# Substitutions in a minibinder against a putative PIN-family toxin

The target was a putative toxin-antitoxin system toxin component of the PIN family, from unclassified Candidatus Omnitrophota.

Target sequence (possibly one domain of the protein): MVRVFLDANVYFAGCYSAKGASALLLKLAVRKRLQVVASRLVLREAERNLHAKADRKALRVFHRFLETATPRILRTPSAKTLAAYETIIHPKDVPVLAAAVEAKVDYLVTLDRRHFFAPLVEARIKSPRILAPGDFLQEWLSR

Starting binder: QDKKKALLKLINSPAFKKFMEFMAKFDDALAAAYFSDDEDALEDFDDFFEKYDEEFDEALSDFYKELKRVIDSL

Predicted complex (target, then binder):
Amino acid sequence: MVRVFLDANVYFAGCYSAKGASALLLKLAVRKRLQVVASRLVLREAERNLHAKADRKALRVFHRFLETATPRILRTPSAKTLAAYETIIHPKDVPVLAAAVEAKVDYLVTLDRRHFFAPLVEARIKSPRILAPGDFLQEWLSR
Amino acid sequence: QDKKKALLKLINSPAFKKFMEFMAKFDDALAAAYFSDDEDALEDFDDFFEKYDEEFDEALSDFYKELKRVIDSL
């Protein structure tokens, strides 16, 4: 089964609106067609942003997703592990990248094109594959 | 076997490809609003897409039902 780590912005987009690729990805995860892997940091960030910037309906979508898709919760990466990635990606994204790499997931899915699709990240990170939600869905459905 | 062939036909169709492109662009527009320093960006995003809500949901409903049915059969 394909293992996928979702960045907080994917949870936000998928819960904020039913119309986008992030929303479809979350629906497939509820169907158990892929295994979602998460860190507590990412889930708390998504919940905070939905609470601050979205409505009660979006927050209910998020909580229902956690109840039904049952993401596998990772241990927090060590300070040594986090430090290894501080020269590779913007500091705010280090915890996400480190967690996904340490968990050896197949895919890291994110909407943060500015930082995760930078040439240095592409050169240094051979696994997991890092894709936007739409690109992930097209690749995964074609398998 | 027939369900796998039906899925491949669906996902390779021009209509499905355009649907996926729209969904990806929708996500990108939402992400741009989310990452924006402009406090009104999400409201502006909502206003832009609000006029398409009902029509959009109707057009998508059959696509979602069919995609979900085929995926659940795999």
């Amino acid at each position: 089964m394909v293992r996928v780590f979702l960045d907080a912005n994917v949870y936000f987009a998928g819960c904020y609106s039913a119309k986008g690729a992030s929303a479809l990805l979350l629906k497939l995860a509820v169907r158990k067609r892929l295994q979602v892997v998460a860190s507590r940091l990412v889930l708390r960030e998504a919940e905070r942003n939905l609470h601050a910037k979205a409505d009660r309906k979006a927050l209910r979508v998020f909580h229902r997703f956690l109840e039904t898709a049952t993401p596998r919760i990772l241990r927090t990466p060590s300070a040594k592990t986090l430090a290894a990635y501080e020269t590779i990606i913007h500091p705010k994204d280090v915890p996400v990248l480190a967690a996904a790499v340490e968990a050896k997931v197949d895919y890291l899915v994110t909407l943060d094109r500015r930082h995760f699709f930078a040439p240095l990240v592409e050169a240094r990170i051979k696994s997991p594959r890092i894709l936007a939600p739409g690109d992930f869905l097209q690749e995964w459905l074609s398998r | 076997q027939d369900k796998k062939k039906a899925l491949l036909k669906l996902i390779n169709s021009p209509a499905f490809k355009k649907f996926m492109e729209f969904m990806a662009k929708f996500d990108d527009a939402l992400a741009a609003a989310y990452f924006s320093d402009d406090e009104d960006a999400l409201e502006d995003f909502d206003d832009f897409f609000e006029k398409y809500d009902e029509e959009f949901d109707e057009a998508l409903s059959d696509f979602y039902k069919e995609l979900k049915r085929v995926i659940d059969s795999l």

Every structure and binding effect described here was computed, not measured.

## Trial 1

By the model's reckoning, the p.Phe35Asn/p.Phe56Arg variant was a weaker binder than the baseline, the starting design. In binder helix 2, Phe35 had rested against target Asn9 and Asp112, whereas the smaller, polar Asn35 found no stable partner. Position 56, in helix 3, made no lasting target contact with either side chain. Lost aromatic packing was a plausible cause, although Arg56 could have disturbed the binder itself.

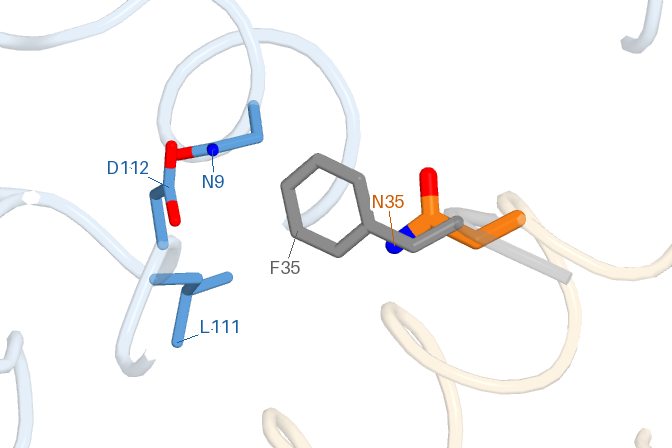
Position of p.Phe35Asn near target Asn9, Leu111 and Asp112, with the old side chain gray, the new one orange and target residues blue. Dashes in these pictures mark polar contacts in a single prediction; the text follows the consensus of the predictions, so the two can differ.

## Trial 2

In the p.Asp46Gln/p.Phe56Pro variant, the predicted association with the target was weaker than in the baseline. Asp46, in helix 3, had hydrogen-bonded to target Tyr16, but Gln46 did not. Binder Tyr34 bonded to Tyr16 instead and left target Asn9 and Asn49. Proline lacks the backbone NH that a helix needs, so Pro56 may also have distorted helix 3.

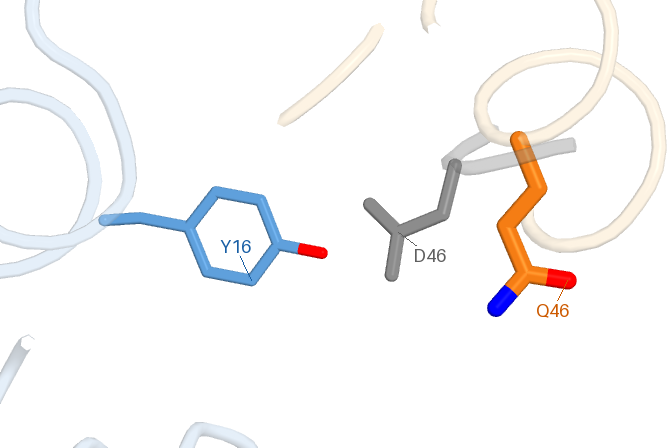
Close-up of p.Asp46Gln with target Tyr16.

## Trial 3

With p.Met23Ile/p.Leu74Tyr in place, the baseline was roughly matched in predicted binding. Ile23, in helix 2, preserved methionine's contacts with target Gly20 and Ala21, including the backbone hydrogen bond to Ala21, but no longer reached target Leu24. The terminal residue 74 only grazed the target in either form. Neither substitution was retained.

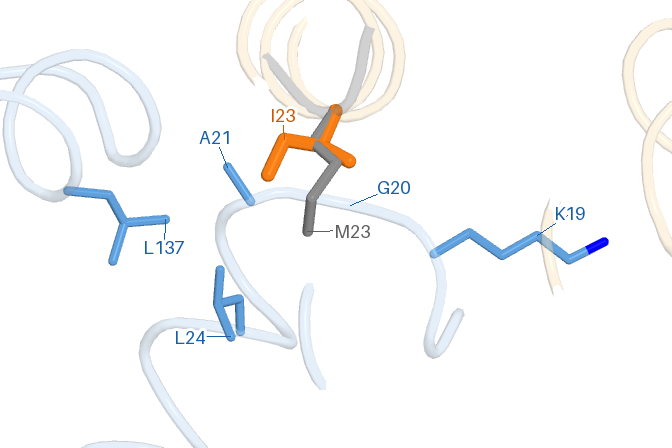
Close-up of p.Met23Ile with target Gly20, Ala21 and Leu24.

## Trial 4

Following p.Phe45Leu/p.Asp53Glu, the target was predicted to be bound about as well as by the baseline, which was kept. In helix 3, Leu45 lost phenylalanine's contact with target Tyr16, and Glu53 merely brushed target Lys19, where aspartate had formed a salt bridge. New hydrogen bonds, from binder Tyr34 to target Glu45 and from the binder Ser36 backbone to target Lys53, may have compensated.

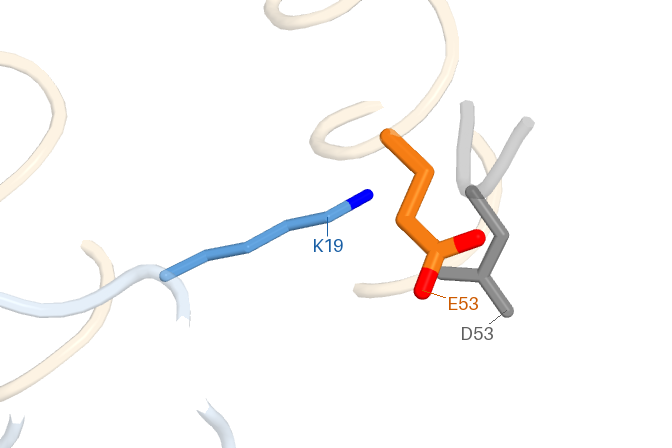
Close-up of p.Asp53Glu with target Lys19.

## Trial 5

The pair p.Asp53Trp/p.Ile71Glu was expected to weaken binding. Trp53 lay against target Lys19 but could not pair with its charge. Near the end of helix 3, Ile71 had nestled against target Leu28, Arg33 and Leu141, and Glu71 held none of these contacts. Binder Tyr64 and Leu67 also left target Leu24, suggesting that a carboxylate suited this largely nonpolar patch poorly.

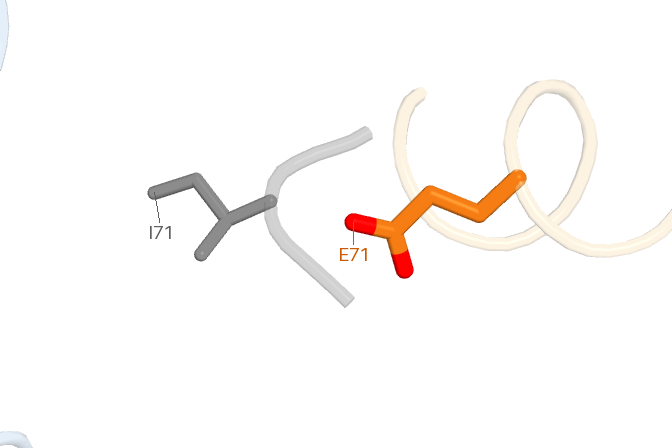
Close-up of p.Ile71Glu, with the old binder laid onto the new pose and no target residue near enough to be drawn.

## Trial 6

By the model's reckoning, p.Phe26Gln/p.Ile71Thr bound about as well as the baseline, and it was not carried forward. Phe26, in helix 2, had covered the target loop at Ser17, Lys19 and Gly20. Gln26 stayed against Lys19 and hydrogen-bonded to Ser17. Thr71 lost the isoleucine contacts, so either these were dispensable or the new bond offset their loss.

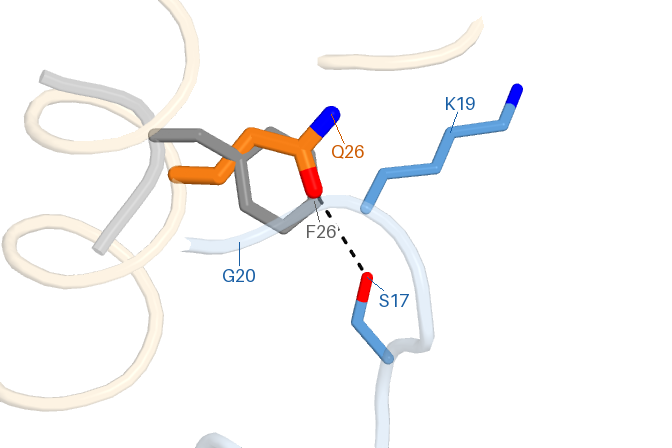
Close-up of p.Phe26Gln with target Ser17, Lys19 and Gly20.

## Trial 7

In the p.Ala24Phe/p.Asp27Leu variant, predicted binding was far weaker than in the baseline, and no reliable complex emerged. Asp27, in helix 2, had hydrogen-bonded to target Ser22 and to the backbone of Ala21 and Ser22. A carboxylate suits the exposed NH groups at the start of such a helix, which leucine cannot satisfy. Phe24 may also have been too bulky where alanine had just reached target Ala21 and Gly134.

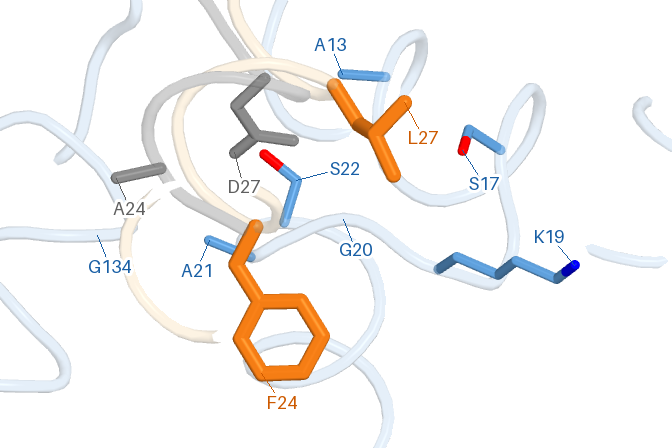
Close-up of p.Asp27Leu and p.Ala24Phe with target Gly20, Ala21, Ser22 and Gly134.

## Trial 8

With p.Asp28Pro/p.Ile71Met in place, the baseline was predicted to be much the better binder, and the variant could not be placed with confidence. Pro28 removed a salt bridge to target Arg113 and put a helix breaker beside binder Asp27. This seemed a likelier cause than the still hydrophobic Met71, though the two were not separated.

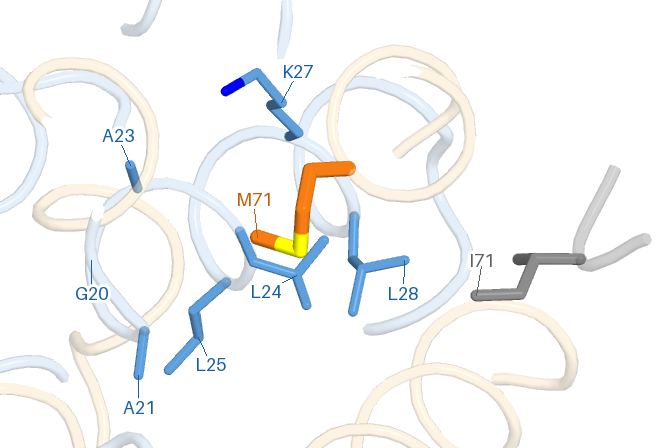
Close-up of p.Ile71Met, laid onto the earlier design's pose, with target Leu24, Lys27 and Leu28.

## Trial 9

Following p.Met20Phe/p.Tyr34Pro, the target was predicted to be bound far worse than by the baseline, with no dependable binding arrangement. Flexible Met20 had fitted against target Leu137 and Gln138, where a rigid ring might clash. Tyr34 had contacted target Asn9 and Phe12 and hydrogen-bonded to Asn49. Proline offered neither ring face nor hydroxyl and could have disrupted the end of helix 2.

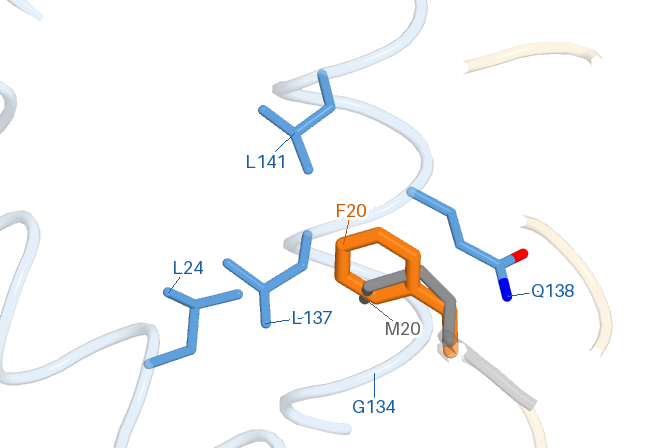
Close-up of p.Met20Phe with target Leu137, Gln138 and Leu141.

## Trial 10

The pair p.Met23Phe/p.Asp72Gln was expected to weaken binding. Phe23 still touched target Gly20 and Ala21 but lost Leu24 and the backbone hydrogen bond to Ala21. Isoleucine had kept that bond, so the ring may have hindered close approach. At the end of helix 3, neutral Gln72 also gave up the salt bridge to target Arg31.

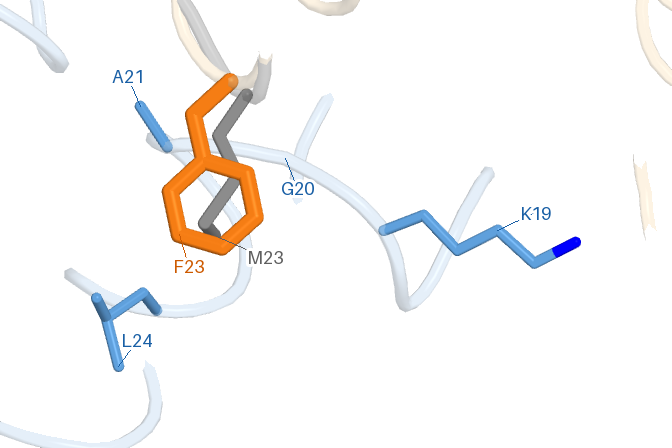
Close-up of p.Met23Phe with target Gly20, Ala21 and Leu24.

## Trial 11

By the model's reckoning, p.Phe26Asp/p.Asp28Tyr was a far weaker binder than the baseline, and its placement on the target was uncertain. Asp26 replaced the ring over the target Ser17–Gly20 loop with a short, charged group, while Tyr28 could not form the salt bridge to target Arg113. The similar result with Pro28 suggested that this charge pair mattered, without proving it.

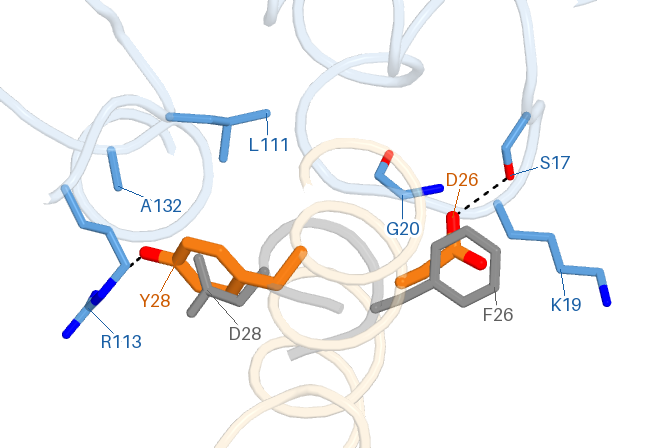
Close-up of p.Phe26Asp and p.Asp28Tyr with target Ser17, Lys19, Gly20 and Arg113.

## Trial 12

In the p.Phe26His/p.Asp72Gly variant, predicted binding was about as strong as in the baseline, which remained unchanged. His26 lay against target Lys19 and Gly20 and hydrogen-bonded to Ser17. Gly72 lost the salt bridge to target Arg31. That bridge therefore appeared dispensable, pointing toward Phe23 as the greater liability in trial 10.

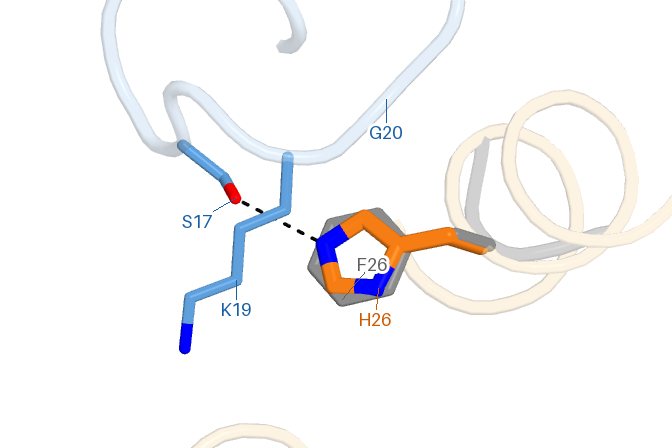
Close-up of p.Phe26His with target Ser17, Lys19 and Gly20.

## Trial 13

With p.Asp27Asn/p.Ile71Leu in place, the baseline was predicted to be the better binder by a wide margin. Asn27 kept the hydrogen bonds to target Ala21 and Ser22 but no longer touched Gly20, and Leu71 had no persistent target contact. These changes hardly explained so large a drop. One inference was that the start of the target helix preferred a full negative charge to a neutral amide.

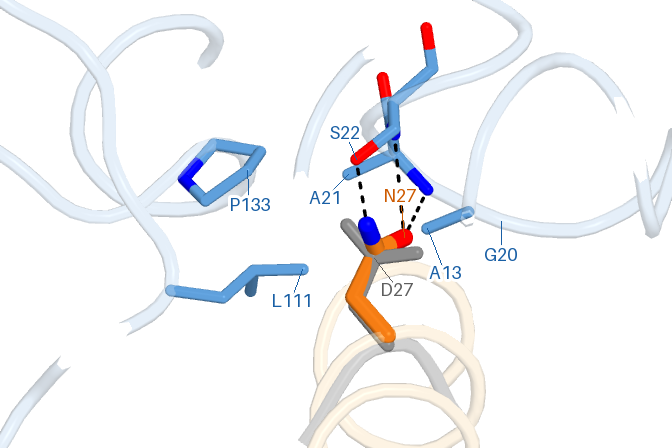
Close-up of p.Asp27Asn with target Gly20, Ala21, Ser22 and Leu111.

## Trial 14

Following p.Leu42Phe/p.Asp53Phe, the target was predicted to be bound worse than by the baseline. Phe42, early in helix 3, met the same target residues as leucine: Phe12, Tyr16 and Lys53. Binder Phe53 traded the salt bridge to target Lys19 for packing, and binder Tyr64 left target Leu24. Trp53 had shown the same pattern, suggesting that large aromatics fitted poorly here.

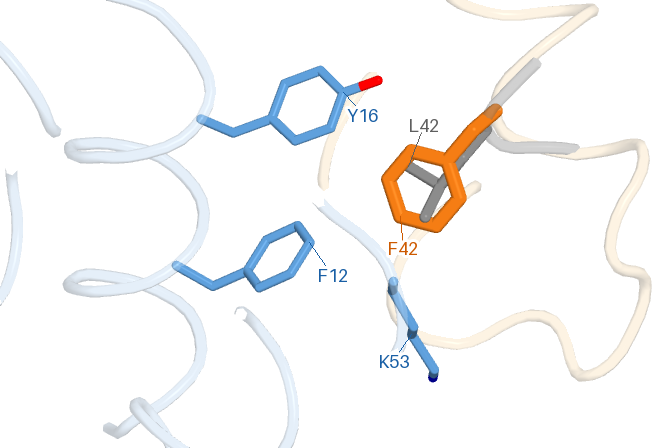
Close-up of p.Leu42Phe with target Phe12, Tyr16 and Lys53.

## Trial 15

The pair p.Phe26Tyr/p.Ile71Leu was expected to leave binding essentially as it was, and neither substitution was kept. Tyr26 preserved the ring contacts and added a hydrogen bond to target Ser17. Leu71 retained only its backbone hydrogen bond to target Arg33. Because leucine was tolerated here, Asn27 became the likelier cause of the drop in trial 13.

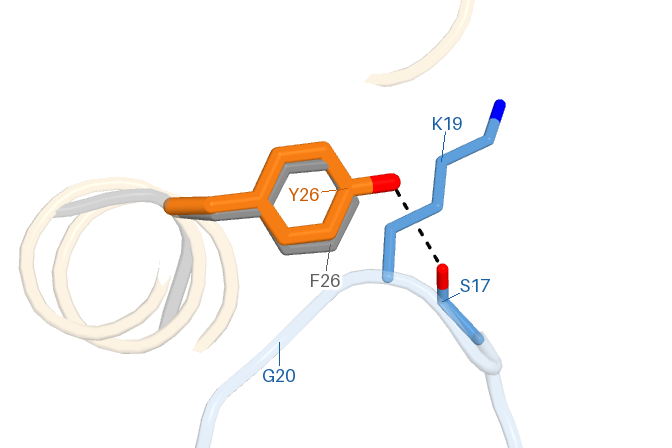
Close-up of p.Phe26Tyr with target Ser17, Lys19 and Gly20.

## Trial 16

By the model's reckoning, p.Ile11Pro/p.Leu74Gln was about as good a binder as the baseline, which it did not replace. Pro11 touched target Leu141 and Ser142 just as isoleucine had, and its location near the end of helix 1 may have limited any disruption. Gln74 lost only a marginal contact with target Arg33.

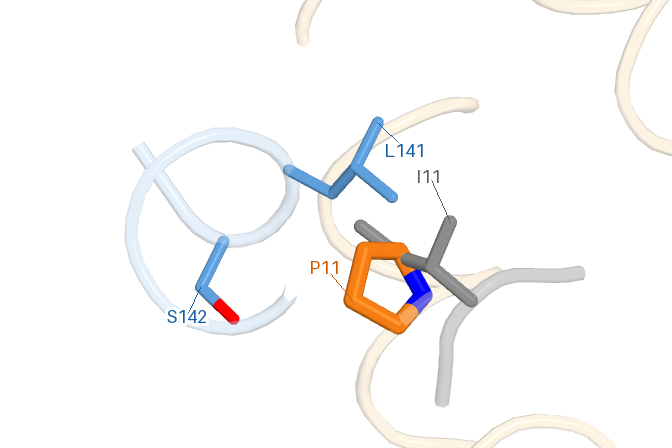
Close-up of p.Ile11Pro with target Leu141 and Ser142.

## Trial 17

In the p.Phe26Thr/p.Lys68Leu variant, predicted binding was far stronger than in the baseline. Lys68, in helix 3, had held a positive charge beside target Arg31. Leu68 removed that repulsion, stayed against Arg31 and reached target Leu24. The smaller Thr26 kept contact with target Lys19 and Gly20 but not Ser17. Binder Tyr34 gained a hydrogen bond to target Glu45, while binder Asp53 lost its salt bridge. Charge relief and nonpolar packing were a plausible explanation, but neither substitution was tested alone. Both entered the new baseline.

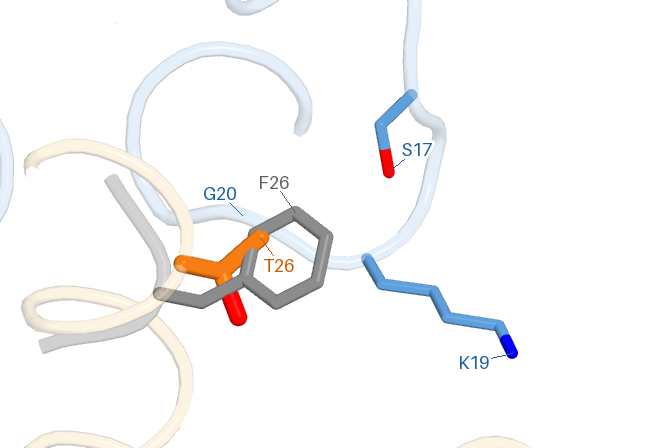
Close-up of p.Phe26Thr with target Ser17, Lys19 and Gly20.

## Trial 18

With p.Thr26Ile/p.Leu60Phe in place, the baseline was outperformed in predicted binding. Ile26 touched target Ser17 instead of Lys19 and Gly20. In helix 3, Phe60 lost leucine's contact with target Lys19 and gained no other. Binder Met20, Glu39 and Phe49 picked up target Gln138, Lys53 and Tyr16, respectively, while Met23 lost its backbone hydrogen bond. The local contacts did not explain the gain, which may have reflected resettling of the helices. Both substitutions were carried forward.

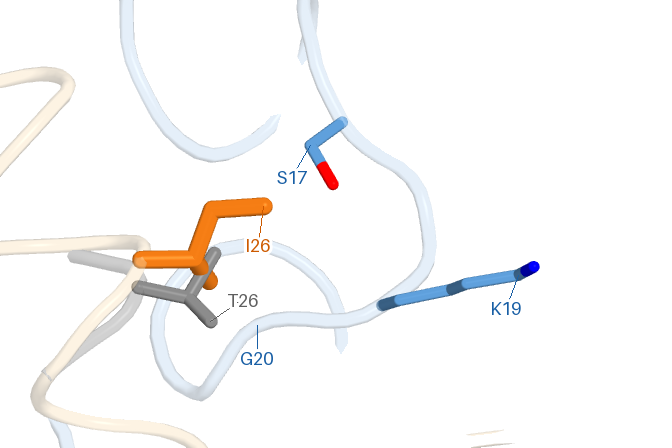
Close-up of p.Thr26Ile with target Ser17, Lys19 and Gly20.

## Trial 19

Following p.Leu7Phe/p.Phe56Glu, the target was predicted to be bound far worse than by the baseline, which was kept. Phe7, in helix 1, made fuller contact with target Leu141 than leucine had. In this baseline Phe56 lay against target Lys19, but Glu56 did not engage it despite the opposite charge. Binder Tyr52 also lost its hydrogen bond to the Lys19 backbone. Arg56 and Pro56 had likewise accompanied weaker predicted binding, so the ring may have supported the binder's own fold.

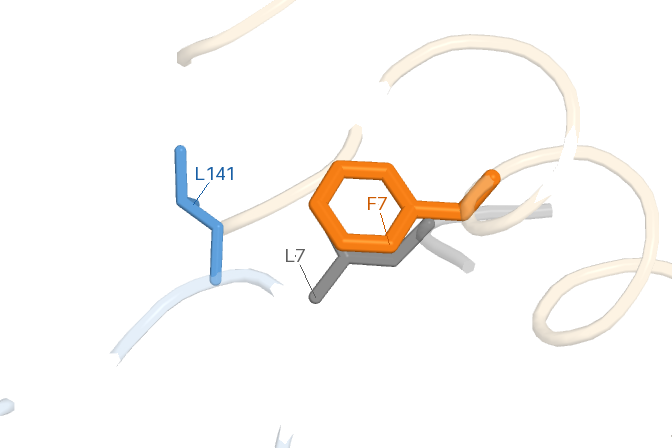
Close-up of p.Leu7Phe with target Leu141.

## Final design and target preferences

The best design came from trial 18 and differed from the start by p.Phe26Ile/p.Leu60Phe/p.Lys68Leu. It was predicted to bind far better than the starting binder, with a confidently modelled interface.

Final binder: QDKKKALLKLINSPAFKKFMEFMAKIDDALAAAYFSDDEDALEDFDDFFEKYDEEFDEAFSDFYKELLRVIDSL

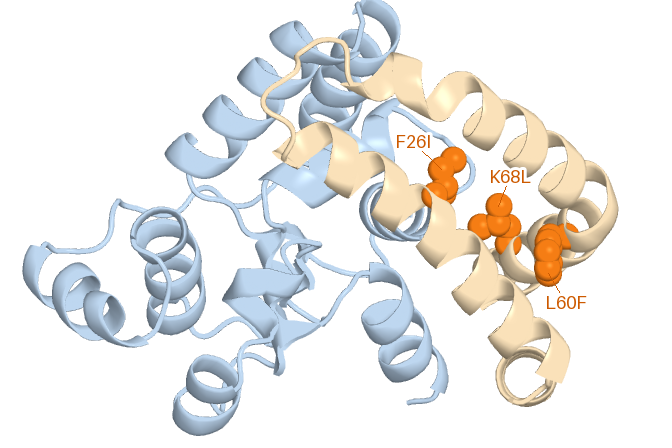
The final complex, with the target pale blue, the binder pale orange and side chains that differ from the start shown as orange spheres.

Because substitutions came in pairs, preferences at single positions remained inferences. The predictions favored an acidic center in binder helix 2, with Asp27 at the start of the target Ala21–Ser22 helix and Asp28 paired with target Arg113. Around it, they favored keeping the aromatic Tyr34 and Phe35 near target Asn9, Met20 against target Leu137 and Gln138, and a nonaromatic hydrophobic residue at 23 over target Gly20 and Ala21. Position 26 accepted varied uncharged side chains, with the β-branched threonine and isoleucine present in the best-scoring designs.

In helix 3, the predictions favored an acid at 53 and phenylalanine at 56, both beside target Lys19, and leucine rather than lysine at 68 near target Leu24 and Arg31. Phe60 accompanied a predicted gain without a lasting target contact. Binder positions 11, 72 and 74 appeared permissive. Features to avoid were loss of the charge at 27 or 28, proline at 28, 34 or 56, large aromatics at 23, 24 or 53, and acids at 26, 56 or 71.